# Side-chain replacements in a minibinder for bocaparvovirus NS1

The target is the SF3 helicase domain of initiator protein NS1 from Primate bocaparvovirus 1.

Target sequence: NPLAVGHALCCVLNKQFGKQNTVCFYGPASTGKTNMAKAIVQGIRLYGCVNHLNKGFVFNDCRQRLVVWWEECLMHQDWVEPAKCILGGTECRIDVKHRDSVLLTQTPVIISTNHDIYAVVGGNSVSHVHAAPLKERVIQLNFMKQLPQTFGEITA

Starting minibinder: QEGYLRGAIMSARELYNTFVRMFRERGGDSEDDKRELQYVVVEFLKVFWNLSDEDARKVVEEILQ

Predicted complex (target, then binder):
Amino acid sequence: NPLAVGHALCCVLNKQFGKQNTVCFYGPASTGKTNMAKAIVQGIRLYGCVNHLNKGFVFNDCRQRLVVWWEECLMHQDWVEPAKCILGGTECRIDVKHRDSVLLTQTPVIISTNHDIYAVVGGNSVSHVHAAPLKERVIQLNFMKQLPQTFGEITA
Amino acid sequence: QEGYLRGAIMSARELYNTFVRMFRERGGDSEDDKRELQYVVVEFLKVFWNLSDEDARKVVEEILQ
């Protein structure tokens, strides 16, 4: 139901859904999920990105933004607890490189990924202990239709 | 089907208005900002409403009136 999908996206962006503070575009490669996520956040312009390589500070770029884009989201035991706060729109403290932690206020999140974000990885294990609380925070939209090779953008 | 297209127009208008409000929170209102916003709505209509590029652009032109 595209009307309901569009409304849900708008409600998340307007911070109207409380704990459901995140929309996830989930699907395999070449389904247009990343292009749609990119169009949204670039259209807003003032966005932050989650950076898995910024060890200990993966949410550092998310401060004072209108929206957060989490490309290729993979849930890891190192950040699952602050991630639950961020995805749920709860004000939370995040670590900042070379400084005391700072308060991150409610900021809508757009995830684009082909990973199962409800499976938390760490060490040699995978845990689904956090699946239920993560699912409470995320509105997942599945992208299954692959784009034609001659078309450079998302198609219907 | 007129009902489907009417729904697409309503959905596109809601998304457009949402982005305009977000832009105003940061003082955005340039012609470049408006072009980016139109692009987002066109892609939304193509992806979620299965409109052709031509039809999506016509919907956007209508909501900008």
């Amino acid at each position: 139901n595209p009307l309901a999908v569009g409304h849900a996206l708008c409600c998340v962006l307007n911070k109207q859904f409380g704990k459901q503070n995140t929309v996830c575009f989930y699907g395999p490669a070449s389904t247009g999920k990343t292009n749609m996520a990119k169009a949204i956040v670039q259209g807003i312009r003032l966005y932050g990105c989650v950076n898995h390589l910024n060890k200990g500070f993966v949410f550092n770029d998310c401060r004072q933004r209108l929206v957060v884009w989490w490309e290729e989201c993979l849930m890891h035991q190192d950040w699952v607890e602050p991630a639950k706060c961020i995805l749920g729109g709860t004000e939370c403290r995040i670590d900042v490189k070379h400084r005391d932690s700072v308060l991150l206020t409610q900021t809508p999140v757009i995830i684009s990924t082909n990973h199962d974000i409800y499976a938390v990885v760490g060490g040699n294990s995978v845990s689904h202990v956090h699946a239920a609380p993560l699912k409470e925070r995320v509105i997942q939209l599945n992208f299954m239709k692959q784009l034609p090779q001659t078309f450079g953008e998302i198609t219907a | 089907q007129e009902g489907y297209l009417r729904g697409a127009i309503m959905s596109a208008r809601e998304l457009y208005n949402t982005f305009v409000r977000m832009f105003r929170e940061r003082g955005g209102d340039s012609e470049d900002d408006k072009r980016e916003l139109q692009y987002v709505v066109v892609e939304f209509l193509k992806v979620f409403w299965n409109l052709s590029d031509e039809d999506a652009r016509k919907v956007v032109e209508e909501i900008l009136q």

All structures and binding effects described here come from computation, not from measurement.

## Trial 1: Positions 11, 18 and 46

Together, Ser11Phe, Thr18Leu and Lys46Leu are predicted to reduce affinity sharply. On the binder's first helix, Ser11 grazes target Pro2, Leu3 and Gly6, while Thr18 rests against target Cys10 and Leu13 and hydrogen-bonds to Asn14. Lys46, on the second helix, has no regular partner. The variant cannot be placed reliably, so crowding by phenylalanine and loss of the threonine hydroxyl are only possible causes. The starting sequence remains the working design.

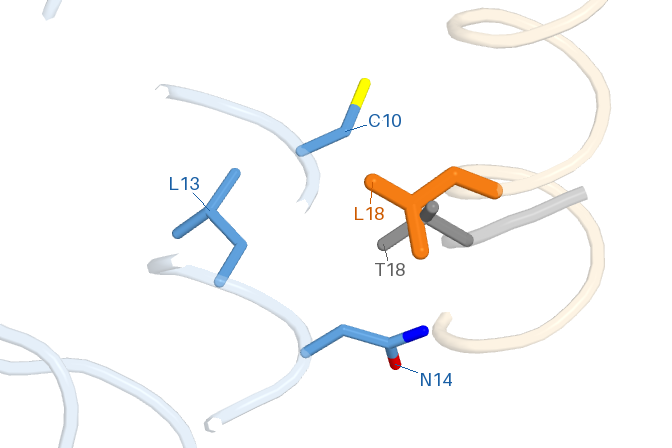
Thr18Leu, with the old side chain in gray, the new one in orange, and target Cys10, Leu13 and Asn14 in blue. These views use one predicted model apiece and draw its polar contacts as dashes; the text follows the consensus of the predictions, so the two can differ.

## Trial 2: Position 26

Against the working design, the computed outcome for Arg26Lys is a loss. Lysine keeps the positive charge at this first-helix position and, like arginine, lies against target Leu46 and Leu66. The backbone of binder Asp32 loses its hydrogen bond to target Arg45, but other contacts form, leaving no clear explanation.

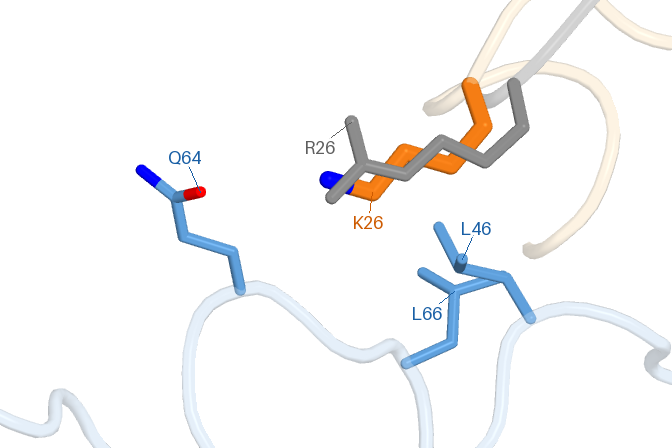
Arg26Lys beside target Leu46, Gln64 and Leu66.

## Trial 3: Positions 11, 15 and 46

For the variant with Ser11Phe, Leu15Asn and Lys46Tyr, binding is expected to deteriorate severely. No dependable bound structure emerges. Binder Leu15 ordinarily covers target Cys10, a nonpolar contact that polar asparagine may suit poorly, though the added bulk at position 11 could also be responsible.

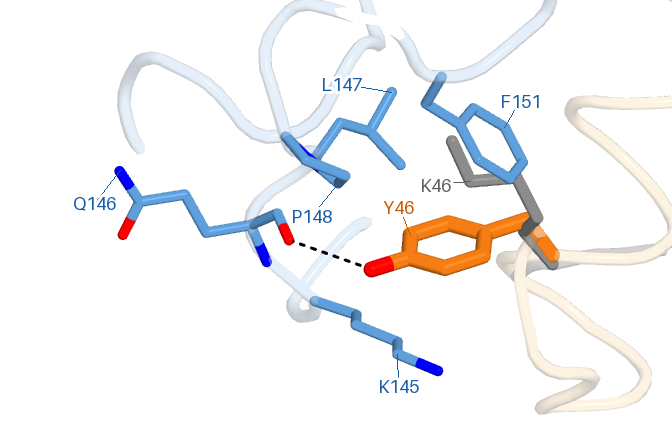
Lys46Tyr, with the old binder overlaid on the new placement, near target Lys145, Gln146, Leu147, Pro148 and Phe151.

## Trial 4: Positions 11, 19 and 26

With Ser11Gln, Phe19Leu and Arg26Glu, modelled binding weakens greatly. Gln11 gains hydrogen bonds to the target backbone at Pro2 and Leu3. However, where binder Phe19 spans target Leu13, Ile40 and Ile44, leucine reaches only Ile44. Glu26 reverses the charge while staying against target Leu46 and Leu66. The new hydrogen bonds apparently cannot offset the other changes.

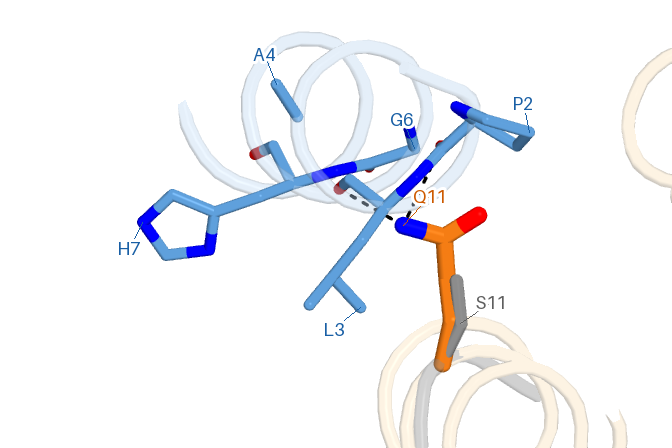
Ser11Gln among target Pro2, Leu3, Ala4, Gly6 and His7.

## Trial 5: Position 1

Gln1Ser is predicted to be an affinity-enhancing replacement, and it joins the working design. Neither residue at this end of the binder makes lasting contact with the target. Elsewhere, binder Arg26 leaves target Leu46, and binder Asp32 loses its backbone hydrogen bond to target Arg45. These contacts do not explain the gain.

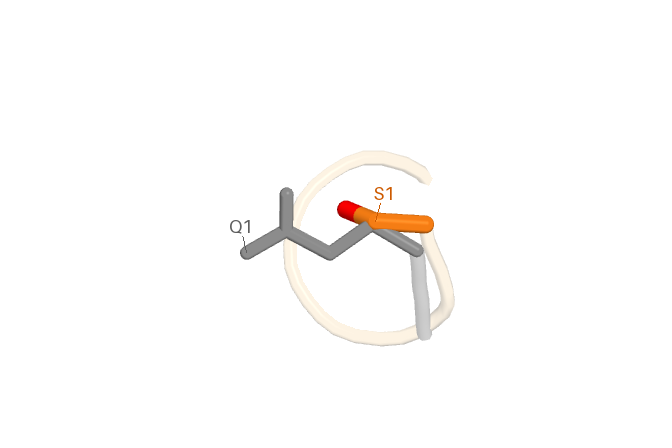
Gln1Ser, with no target residue near enough to draw.

## Trial 6: Positions 14, 18 and 50

The computed result for Glu14Ser, Thr18Trp and Asn50Ile is a large loss of binding. Binder Glu14 lies along target His7 and Cys10 and hydrogen-bonds to the histidine, whereas the loop residue Asn50 has no stable partner. Serine may be too short to reach His7, and tryptophan too large for the space at position 18, but the variant's placement is too uncertain to tell.

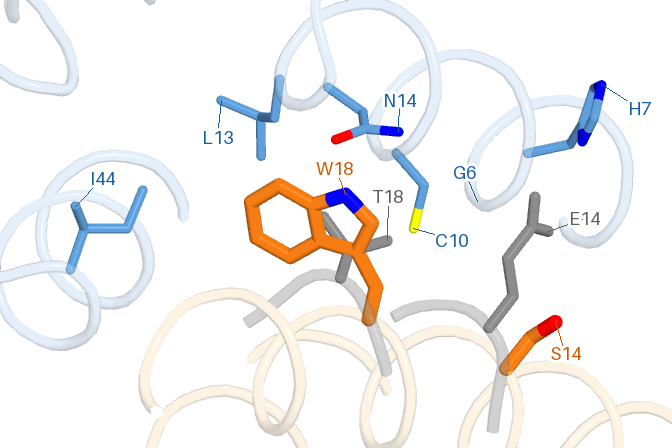
Thr18Trp and Glu14Ser near target His7, Cys10, Leu13 and Asn14.

## Trial 7: Positions 11, 36 and 39

For Ser11Tyr, Glu36Tyr and Tyr39Ile together, binding is expected to fall steeply. On the working design's second helix, Glu36 skims target Gln42, Gly43 and Arg45, and Tyr39 meets target Ala39. The variant finds no convincing fit. As in trials 1 and 3, an aromatic ring at binder position 11 is a suspect.

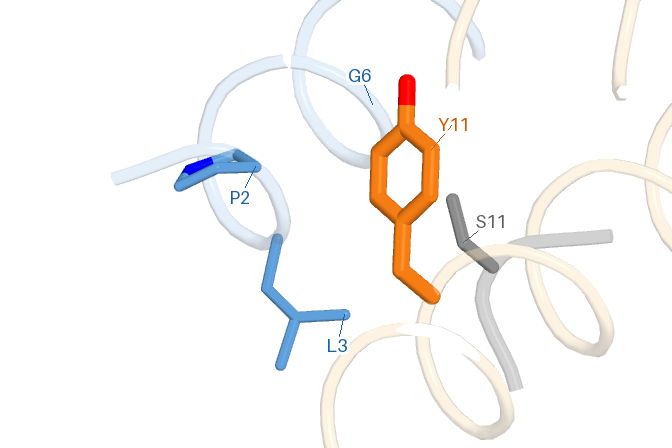
Ser11Tyr facing target Pro2, Leu3 and Gly6.

## Trial 8: Positions 19, 26 and 32

With Phe19Met, Arg26Ala and Asp32Glu, predicted binding improves, and all three are carried forward. In the preceding design, Arg26 hydrogen-bonds to the backbone of target Ile44 but sits near target Arg45, another positive charge. Alanine gives up that bond and only brushes the surface, yet may relieve repulsion. Met19 keeps hydrophobic contact with target Ile40 while releasing Ile44, and Glu32 has no consistent partner. No single replacement can take the credit.

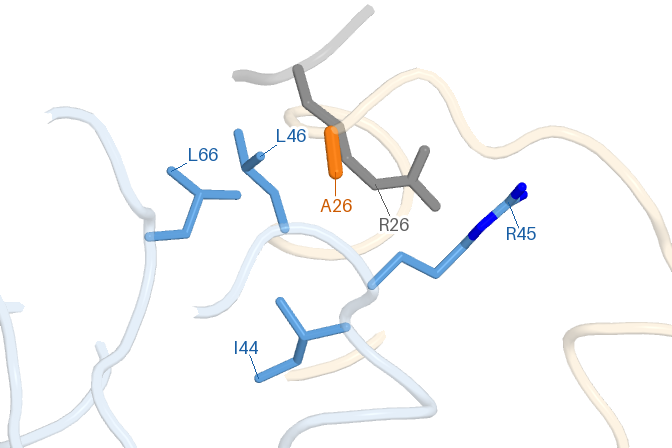
Arg26Ala beside target Ile44, Arg45, Leu46 and Leu66.

## Trial 9: Positions 14, 18 and 22

Combining Glu14Phe, Thr18Phe and Met22Leu is modelled as a strongly affinity-reducing change. Phenylalanine cannot reproduce the hydrogen bond from binder Glu14 to target His7, and is much bulkier than Thr18. Branched leucine may also fit less readily than flexible Met22 among target Leu13, Ile44 and Leu66. Without a trustworthy bound structure, these remain inferences.

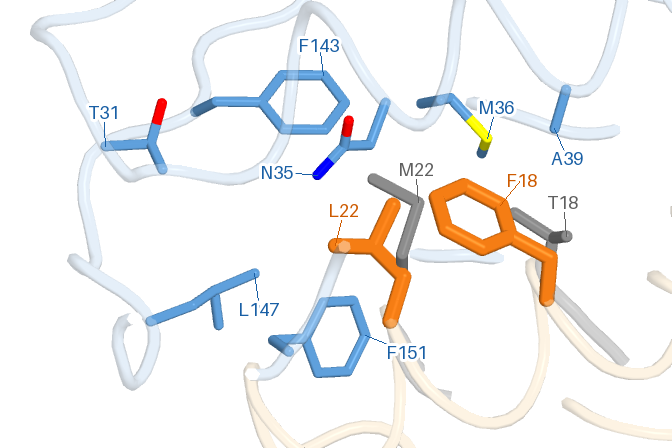
Met22Leu and Thr18Phe, with the old binder overlaid on the new placement, near target Thr31, Asn35, Met36, Ala39 and Phe143.

## Trial 10: Positions 39, 40 and 47

The predicted outcome for Tyr39Lys, Val40Gly and Val47Phe is a wash, so none is adopted. On the second helix, Phe47 retains valine's contacts with target Met36 and Phe143 and extends to Thr31, Gly32 and Lys33. Meanwhile, Lys39 and Gly40 largely withdraw from the target patch at Ala39 and Ile40. The gains and losses may cancel.

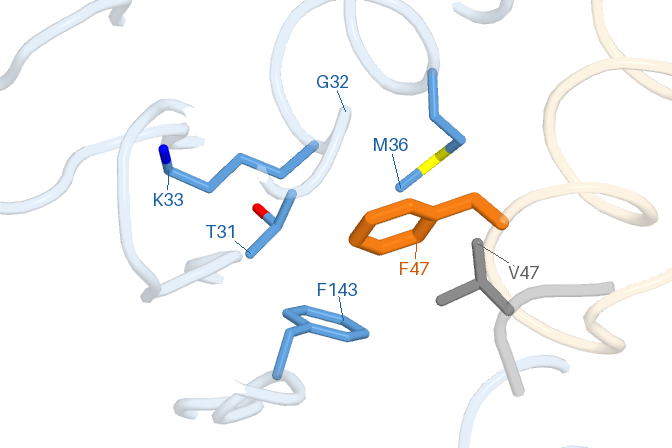
Val47Phe among target Thr31, Gly32, Lys33, Met36 and Phe143.

## Trial 11: Positions 39, 44 and 49

For the variant with Tyr39Leu, Phe44Tyr and Trp49Ile, binding is expected to stay about the same, and the working design stands. Tyr44 adds a hydrogen bond to the backbone of target Gly6 and touches Met36. Against that, Leu39 leaves target Ala39, and Ile49 keeps target Pro2 but loses tryptophan's reach to Leu3. This too may be an even trade.

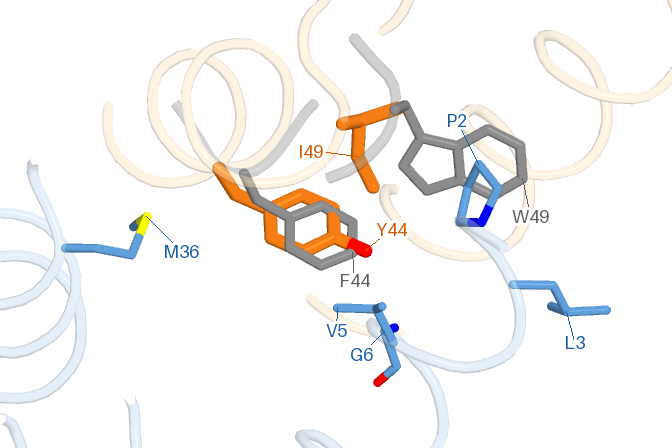
Phe44Tyr and Trp49Ile near target Pro2, Leu3, Val5, Gly6 and Met36.

## Trial 12: Positions 14, 21 and 49

With Glu14Thr, Arg21His and Trp49Phe, computed binding weakens drastically, and the binder's position becomes uncertain. Binder Glu14 and Arg21 ordinarily hydrogen-bond to target His7 and Asn14, respectively, and shorter side chains may not span those gaps. Phenylalanine also offers less surface than tryptophan to target Pro2 and Leu3.

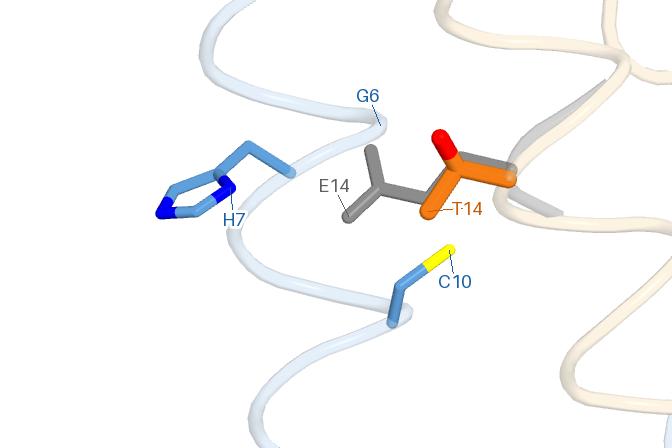
Glu14Thr facing target Gly6, His7 and Cys10.

## Trial 13: Positions 28, 37, 40 and 48

Gly28Tyr, Leu37Val, Val40Gly and Phe48Val together are predicted to enhance affinity slightly, and all enter the working design. Tyr28 reaches from the binder's connecting loop to target Arg45, whose charged group can pair favorably with an aromatic ring. Val48 keeps target Val5 and Phe143, exchanging Leu141 for Pro2 and Met36. Val37 and Gly40 make only glancing contact, while binder Met19 gains target Gly43 and Ile44. Smaller side chains may let the helices settle differently, though the contributions cannot be separated.

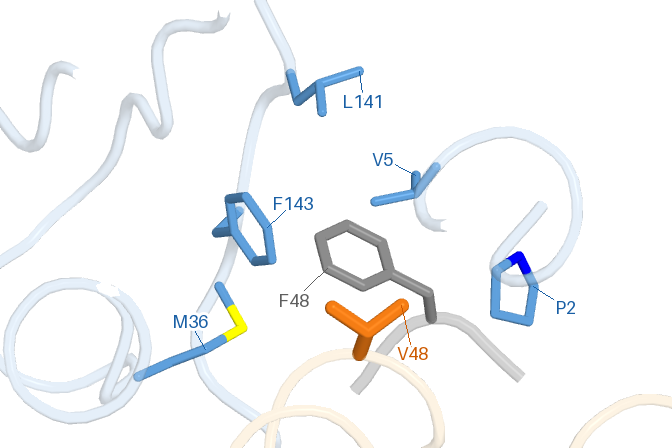
Phe48Val among target Pro2, Val5, Met36, Leu141 and Phe143.

## Trial 14: Positions 11, 28 and 33

Compared with the working design, Ser11Met, Tyr28Gln and Asp33Glu bring a loss in modelled binding. Gln28 still touches target Arg45, and Glu33 preserves the salt bridge to it. Met11 now presses against target Gly6 and His7, while binder Glu14 loses its hold on His7, hydrogen bond included. A larger residue at 11 may thus disturb a useful neighbor.

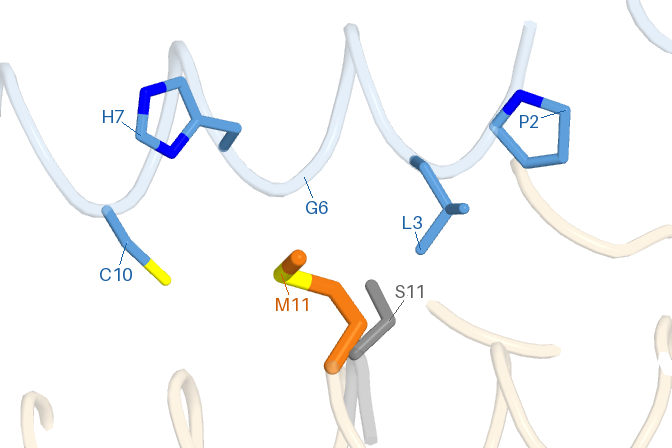
Ser11Met beside target Pro2, Leu3, Gly6, His7 and Cys10.

## Trial 15: Position 43

For Glu43Ser, binding is expected to remain essentially unchanged, and the replacement is not kept. Glutamate leans from the second helix onto target Ala39, whereas serine only skims Asn35, Met36 and Ala39. With small shifts elsewhere, the long acidic side chain appears dispensable.

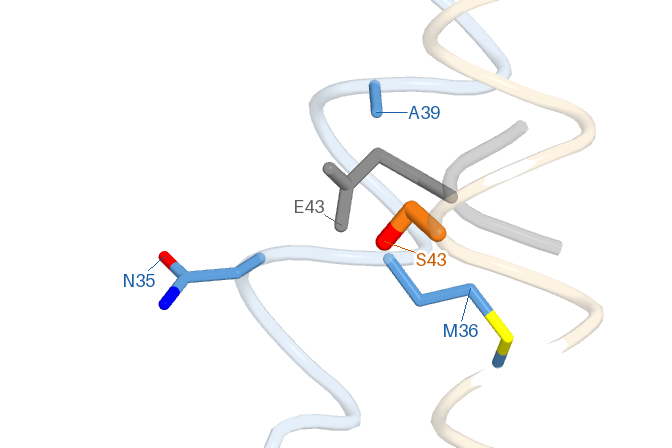
Glu43Ser near target Asn35, Met36 and Ala39.

## Trial 16: Position 15

With Leu15Phe, predicted binding weakens sharply, so leucine stays. Both side chains contact target Leu9 and Cys10, but with phenylalanine, binder Met19, Met22 and Tyr28 lose target Ile40, Leu66 and Arg45, respectively. Although other contacts form, the larger ring plausibly shifts the first helix and the loop beyond it.

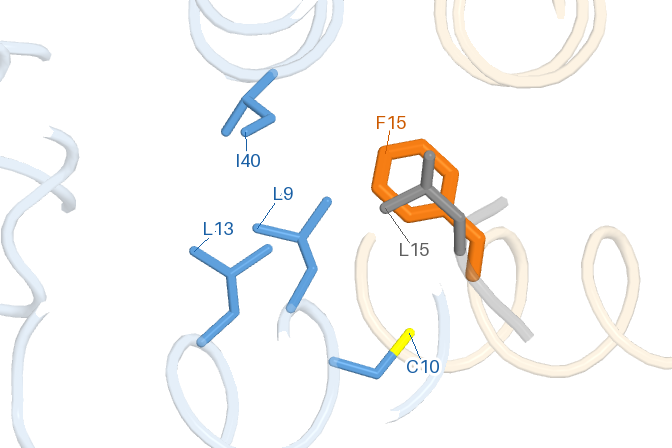
Leu15Phe among target Leu9, Cys10, Leu13 and Ile40.

## The final design and what the target wants

The best design is that of trial 13, predicted to bind far better than the start. It carries Gln1Ser, Phe19Met, Arg26Ala, Gly28Tyr, Asp32Glu, Leu37Val, Val40Gly and Phe48Val.

Final sequence: SEGYLRGAIMSARELYNTMVRMFREAGYDSEEDKREVQYGVVEFLKVVWNLSDEDARKVVEEILQ

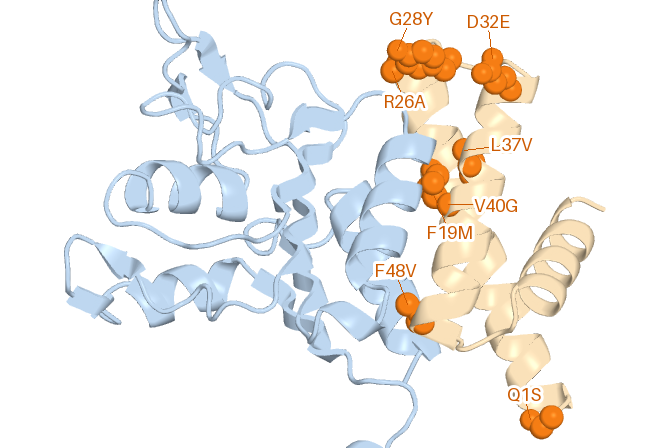
The whole final complex, with the target in pale blue, the binder in pale orange, and side chains that differ from the start as orange spheres.

On the binder's first helix, the predictions favor medium-sized hydrophobic residues edged by polar ones. Leu15, Met19 and Met22 cover target Leu9, Cys10, Leu13, Ile40, Ile44 and Leu66. Beside them, Glu14 hydrogen-bonds to target His7, and Thr18 and Arg21 to target Asn14. Around target Arg45, the favored combination is acidic Asp33, aromatic Tyr28 and small, neutral Ala26.

On the second helix, hydrophobic Phe44, Val47, Val48 and Trp49 cover the target surface around Pro2, Val5, Gly6, Met36 and Phe143. Size appears more negotiable here, and binder positions 39, 40 and 43 also tolerate change.

The predictions argue most directly against phenylalanine at binder position 15 and against exchanging Arg26 for lysine, each tested alone. They also disfavor enlarging Ser11 or Thr18 and replacing Glu14, although that evidence comes entirely from combined replacements.